User: The target is the Rieske domain-containing protein from Halomonas.

Target sequence: MDIKSFNVNNPANVLITIPSENKRAIMYVNLDSLDIFNDKCKHRGGPIHLCYKDAENVDRCPWHDHKIKNRKKIDYITAVYIPSTGKLKIINNQDSDAPWPIKIIYNNLIEIRSLL

Starting minibinder: GREELIKKLEEVAEKYKGKVKEKIYEISEKFLKSEQTPQSVLNLIIEVFKALGLEPPKFSVPNLSKELEESLVEKLQEIAKEEFKELAEELNQ

Predicted complex (target, then binder):
Amino acid sequence: MDIKSFNVNNPANVLITIPSENKRAIMYVNLDSLDIFNDKCKHRGGPIHLCYKDAENVDRCPWHDHKIKNRKKIDYITAVYIPSTGKLKIINNQDSDAPWPIKIIYNNLIEIRSLL
Amino acid sequence: GREELIKKLEEVAEKYKGKVKEKIYEISEKFLKSEQTPQSVLNLIIEVFKALGLEPPKFSVPNLSKELEESLVEKLQEIAKEEFKELAEELNQ
Repeated sequence: MDIKSFNVNNPANVLITIPSENKRAIMYVNLDSLDIFNDKCKHRGGPIHLCYKDAENVDRCPWHDHKIKNRKKIDYITAVYIPSTGKLKIINNQDSDAPWPIKIIYNNLIEIRSLL
Repeated sequence: GREELIKKLEEVAEKYKGKVKEKIYEISEKFLKSEQTPQSVLNLIIEVFKALGLEPPKFSVPNLSKELEESLVEKLQEIAKEEFKELAEELNQ
């Protein structure tokens, strides 16, 4: 278990991957909450954080239009955000030294910033 | 451990006077009596930040096995010690 630290604006969307474990999570840093969900669509691992709404207002994964029923909270990441300093601290709760890249995505930009 | 964390919190308390100082010592005593869990460490940070008039941290903490929970408590204590050190140093400027 190690701690990764960065400065992030509030709000922010943080994409976290653990490729060695075939895991991807999306963290939403909001004014009132910090929420972390699984980002891999059940079908083929498509990006849930990029879902769109169809004509019936149903969330769908953009890869194969698979319906996203429920957002699943994950159990392998702990996160602490300190608004007074903008510090975000993330812990991979698993006993692993595997590299886990982190990307920060802001709502107005789908661009991936290199902030690591 | 938690003794080192409380020493850091006492350093923060000693930078204040009156009700704020008293509140921080109350928070410290409550933490010493509490079971050591990830939530108890996070509550300590929250209560200290609130006592100082700062916006408290936001967090996401999953339920873990007992073995992993102990390791997570240690890491959250490291975070808390760092934050209390920074709070104490802020008053030396």

Reply: All structures and binding effects here are computed predictions, not laboratory measurements.

User: True or false: F59L+L72V+E86L in the binder strengthens binding.

Reply: False; predicted binding weakens. Leu59 still meets target Val80, but in helix 4 the shorter Val72 loses target Thr78 and Ile91, and Leu86 cannot form glutamate's salt bridge with target Lys87. Either loss may contribute. The starting sequence remains the working design.

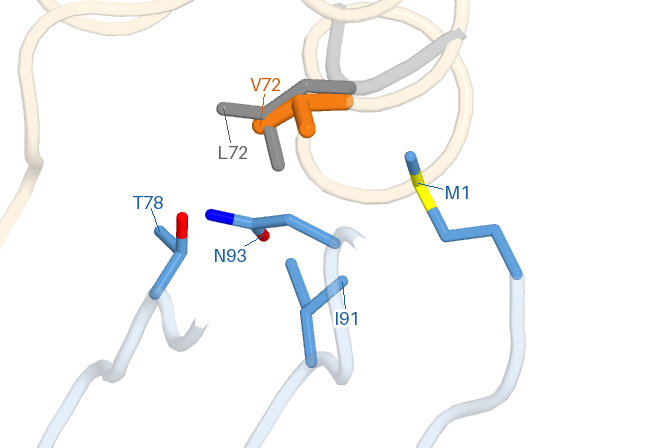
L72V near target Met1, Thr78 and Ile91, with the old side chain gray, the new orange and target residues blue. Dashes in these pictures mark polar contacts in a single prediction; only those that persist from model to model count as bonds in the text.

User: Does K58L+L64E+L76W bind more tightly than the working design?

Reply: No, far less tightly by prediction. No reliable pose emerges, so the cause is uncertain. The original Lys58 lies in the binder's strand, against target Asp32, where leucine would offer no complementary charge.

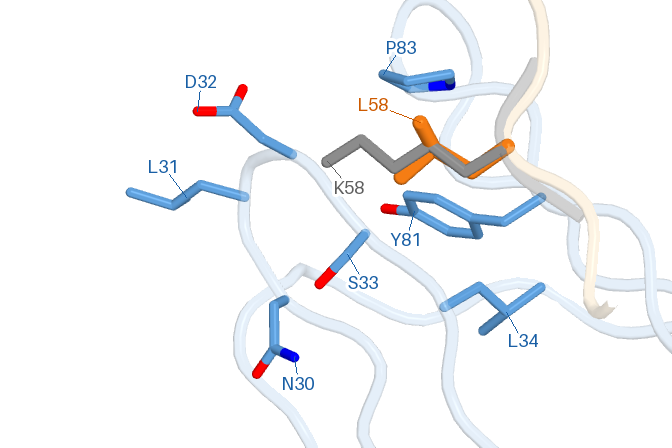
K58L near target Asp32, Ser33, Tyr81 and Pro83.

User: Does F59D+V61I+L64D tend to improve or spoil binding?

Reply: It is predicted to spoil it badly, and the binder cannot be placed with confidence. Aspartates replace hydrophobic side chains that meet target Val80 and Asn93, and burying their charges could be costly.

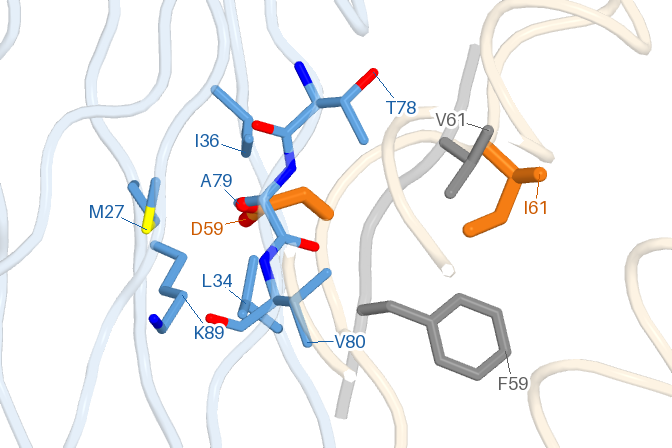
F59D+V61I, overlaid on the earlier pose, near target Thr78 and Val80.

User: What is your best estimate for S60M+L72F+E78V: stronger, weaker or preserved binding?

Reply: Weaker, by this estimate. The pose shifts: Ser60 pairs its backbone with target Ala79, whereas Met60 pairs with target Tyr81, suggesting that the strand slides. Phe72 reaches target Val80 but leaves Met1, and binder Phe49 loses target Ile82.

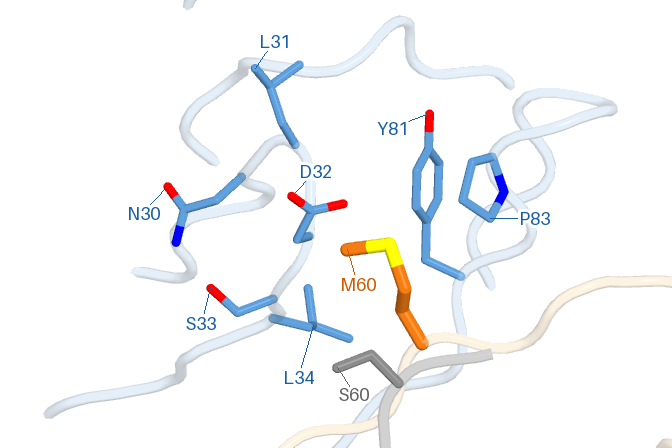
S60M near target Leu34 and Tyr81, with the old binder overlaid on the new pose.

User: True or false: K23R+I27V+S71K makes a weaker binder.

Reply: False, it is predicted to be stronger and becomes the working design. Lys71 keeps serine's contact with target Met1 and adds a salt bridge to target Asp95. That plausibly explains the gain, since positions 23 and 27 make no lasting target contact, though no variant isolates it.

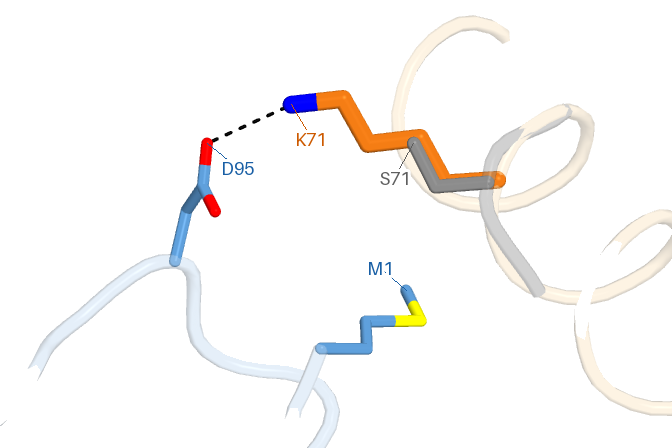
S71K near target Met1 and Asp95.

User: Does F59L+P62A retain less affinity than the working design?

Reply: Yes, less by prediction. Leu59 maintains the contact with target Val80. In the loop after the strand, Pro62 rests on target Asp75, Ile77 and Thr78, while alanine reaches only Asp75 and probably loosens the loop.

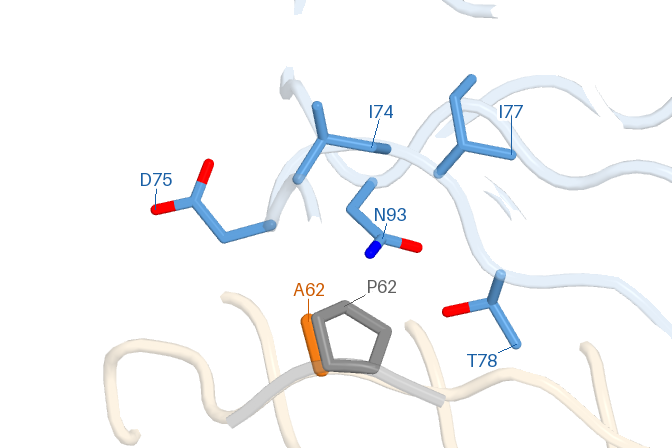
P62A near target Asp75, Ile77 and Thr78.

User: True or false: K58S+E83D strengthens binding.

Reply: False; predicted binding is much weaker. Ser58 keeps the backbone pairing and hydrogen-bonds to target Ser33, but loses target Asp32 and Pro83. Asp83 gives up target Ile82 and Lys87, bridging to Lys89 instead. Side-chain reach may matter at both sites.

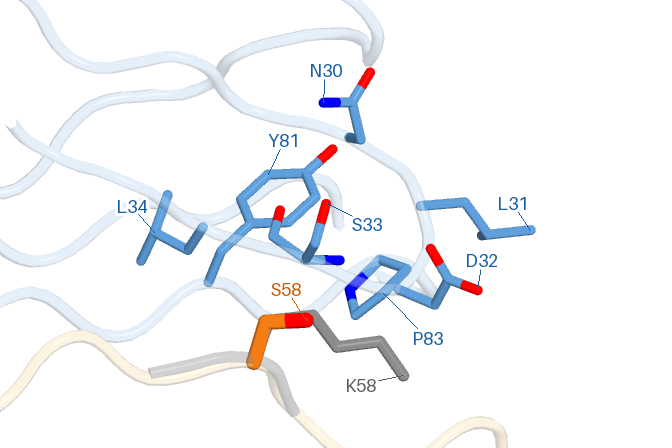
K58S near target Asp32, Ser33 and Pro83.

User: Does E55R+L64F+L68Y bind more tightly than the working design?

Reply: No, less tightly in the model. Arg55 adds target Leu31 and Tyr68 adds target Gln94, but Phe64 loses leucine's contact with target Asn93, and binder Lys58 leaves target Pro83. The additions apparently do not compensate.

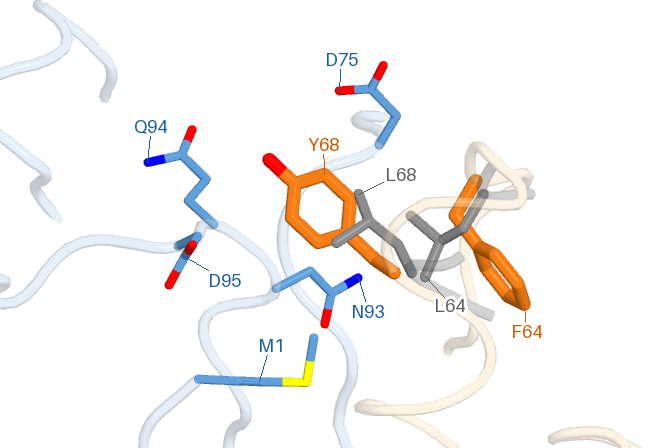
L68Y+L64F near target Met1, Asn93 and Gln94.

User: Does P57F+K71R tend to improve or spoil binding?

Reply: It is expected to spoil it severely, which the contacts do not explain. Arg71 preserves the bridge to target Asp95, and Phe57 adds target Val80 to Ile82. Proline's rigidity just before the strand may matter.

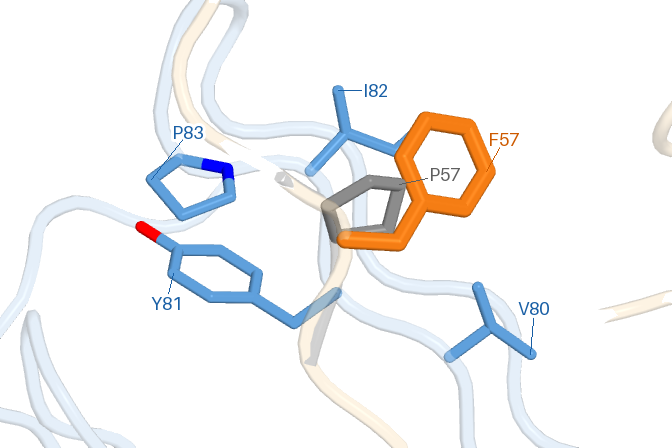
P57F near target Val80 and Ile82.

User: By your estimate, does I45M+E55P+F59R strengthen, weaken or preserve binding?

Reply: It strengthens predicted binding and becomes the working design. Pro55 adds target Ser84 to its Pro83 contact, perhaps also stiffening its loop. Met45 grazes target Ile82. Arg59 only brushes target Val80, which binder Leu42 now covers. The credit cannot be divided.

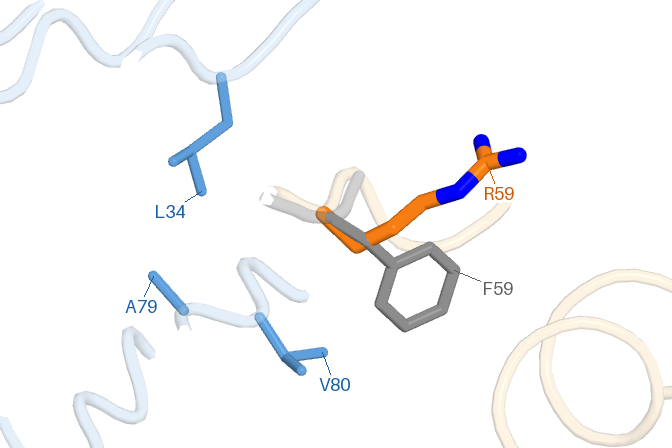
F59R near target Leu34, Ala79 and Val80.

User: True or false: F49D+L68N makes a weaker binder.

Reply: False; predicted binding barely shifts, and the working design stays. Asn68 still meets target Met1. Asp49 in helix 3 loses target Ile82, as does binder Pro57, so those contacts seem dispensable here.

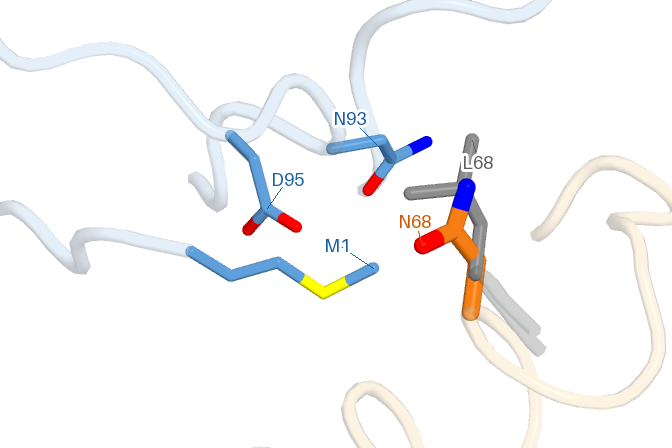
L68N near target Met1, Asn93 and Asp95.

User: Does R59S+K71F+L76A retain less affinity than the working design?

Reply: Yes, it is predicted to retain less. Ser59 grazes the same residues as arginine. Phe71 trades target Met1 and the Asp95 bridge for Ile91, and Ala76 withdraws from the target, so helix 4 probably sits less securely.

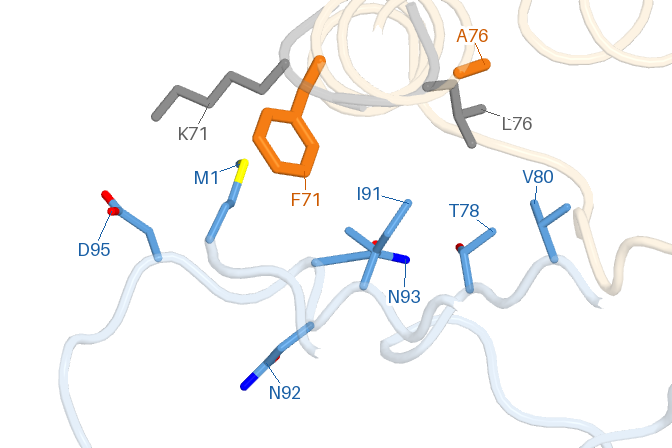
K71F+L76A near target Met1, Ile91 and Asp95.

User: True or false: P57L+V61E+K71H strengthens binding.

Reply: False; modelled binding falls sharply. Leu57 adds target Val80, but Glu61 loses valine's packing on target Thr78, and His71 moves from target Met1 and Asp95 to Asn93. Both the loop after the strand and helix 4 appear to loosen.

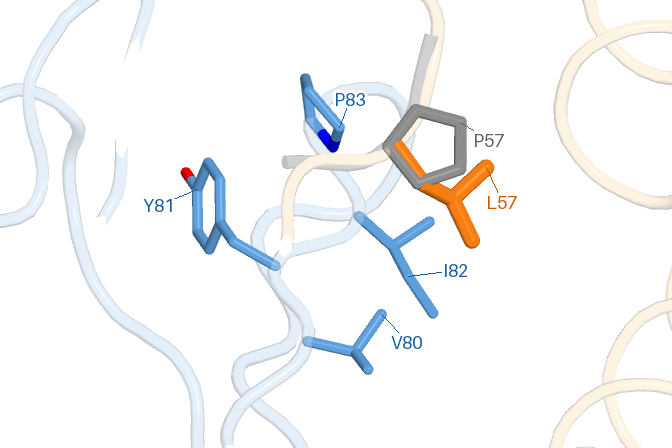
P57L near target Val80 and Ile82.

User: Does F49H+P55F+K71P bind more tightly than the working design?

Reply: No, it is predicted to bind far less tightly, in a shifted pose. His49 loses target Ile82, while Phe55 and Pro71 make no stable target contact. Proline removes the bridge to target Asp95 and may distort helix 4.

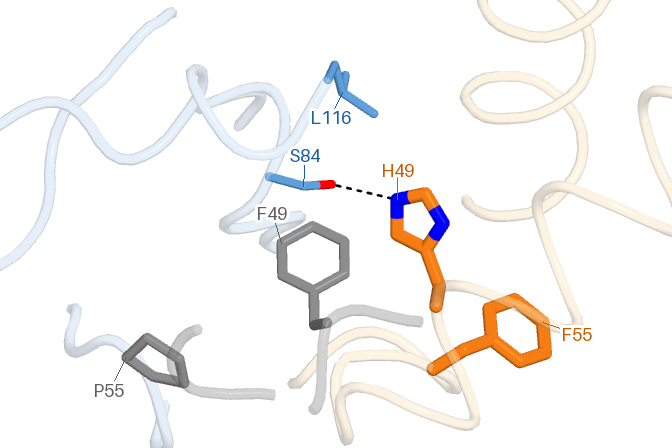
P55F+F49H near target Ser84 and Leu116, with the old binder overlaid on the new pose.

User: Does S60Y+K71S tend to improve or spoil binding?

Reply: It spoils predicted binding badly, leaving no dependable pose. The starting design docks with Ser71, which casts suspicion on Tyr60: its ring may not fit where serine nestles against target Ile36.

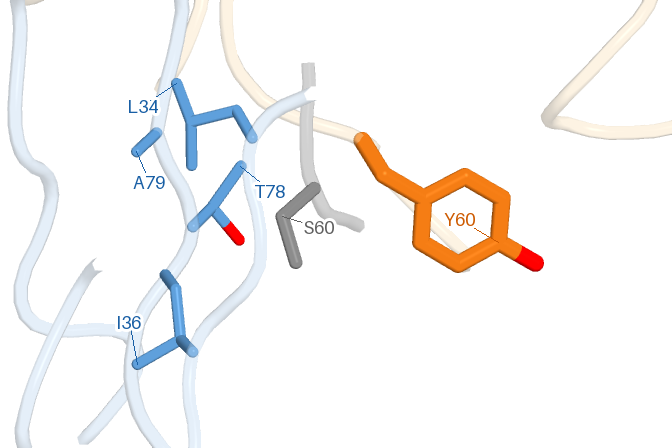
S60Y, overlaid on the earlier pose, near target Ile36 and Ala79.

User: What is your estimate for K58F+P62F: stronger, weaker or preserved binding?

Reply: Weaker, by this estimate. Phe58 spreads across target Leu31 to Leu34 but has no charge to complement Asp32. Phe62 keeps target Thr78 while losing Asp75 and Ile77, suggesting that proline's compact ring fits better.

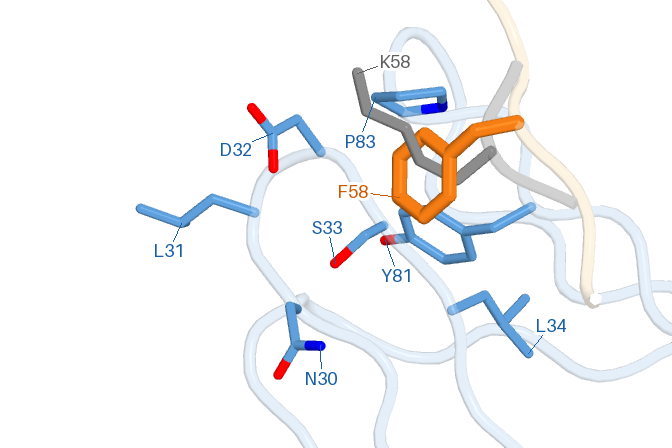
K58F near target Leu31, Asp32, Leu34 and Tyr81.

User: True or false: L64F+E83M makes a weaker binder.

Reply: True, according to the prediction. Phe64 again loses target Asn93. Met83 keeps glutamate's packing on target Ile82 but cannot bridge to Lys87, so the charge probably contributes.

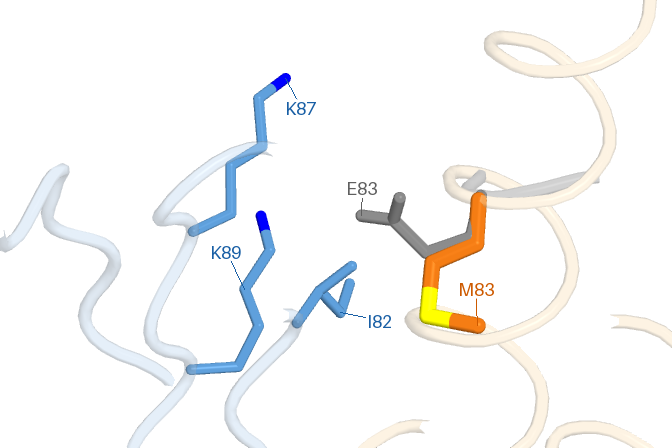
E83M near target Ile82, Lys87 and Lys89.

User: Does E67K+L68K retain less affinity than the working design?

Reply: No, it is predicted to hold more, and it becomes the working design. Lys68 meets target Met1 as leucine does, Lys67 has no persistent target contact, and binder Lys58 regains target Ser33. These contacts explain little; added positive charge near target Asp95 may help.

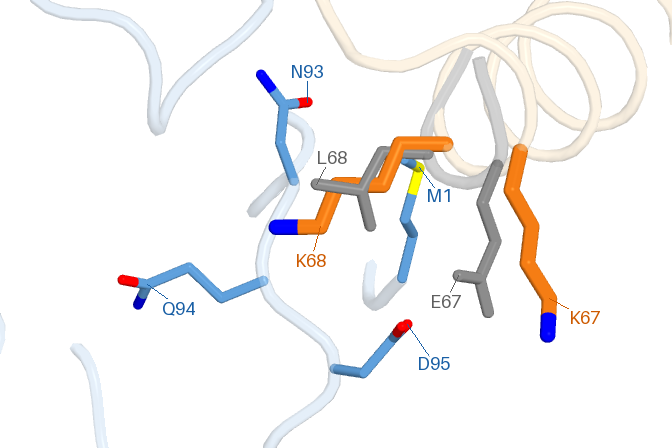
L68K+E67K near target Met1, Gln94 and Asp95.

User: True or false: N63K+K81E+L91A strengthens binding.

Reply: False; predicted binding is essentially unchanged, and the working design stays. Lys63, like asparagine, only skims target Asp75, and binder positions 81 and 91 stay clear of the target.

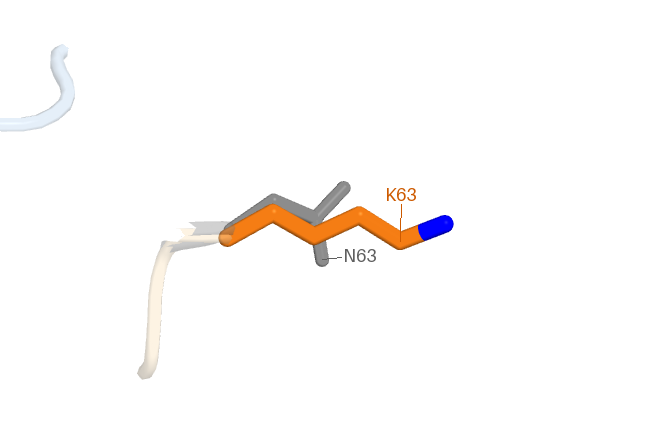
N63K, with no target residue close enough to be drawn.

User: Which design is best overall?

Reply: The one carrying K23R+I27V+I45M+E55P+F59R+E67K+L68K+S71K. Its interface is confidently modelled, and its predicted binding far exceeds the starting design's.

Final sequence: GREELIKKLEEVAEKYKGKVKERIYEVSEKFLKSEQTPQSVLNLMIEVFKALGLPPPKRSVPNLSKKKEEKLVEKLQEIAKEEFKELAEELNQ

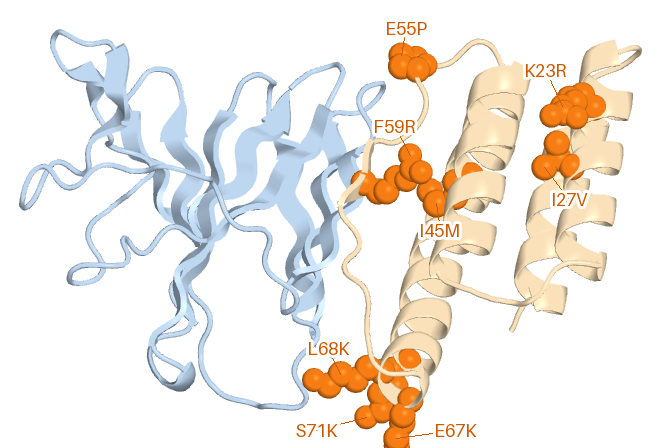
The final complex, with the target pale blue, the binder pale orange and side chains changed from the start as orange spheres.

User: What does this target want from a binder?

Reply: The predictions favor a short strand whose backbone pairs with target Tyr81 and Ala79, using a long, positive Lys58 beside target Asp32 and a small Ser60 against target Ile36. Around it, they favor binder prolines at 55, 57 and 62, with aliphatic Val61 and Leu64 on target Thr78 and Asn93.

In helix 4, they favor hydrophobic Leu72 and Ile79 against target Ile91, lysines at 68, 71 and 75 around target Met1, with Lys71 bridging to Asp95, and glutamates at 82, 83 and 86 facing target Lys89 and Lys87. Binder positions 49 and 63 appear tolerant.

The predictions discourage bulk at 60, aromatic rings at 57, 62 or 64, acids at 61 or 64, and losing the salt bridges. Because every variant combines mutations, each single-position preference remains an inference.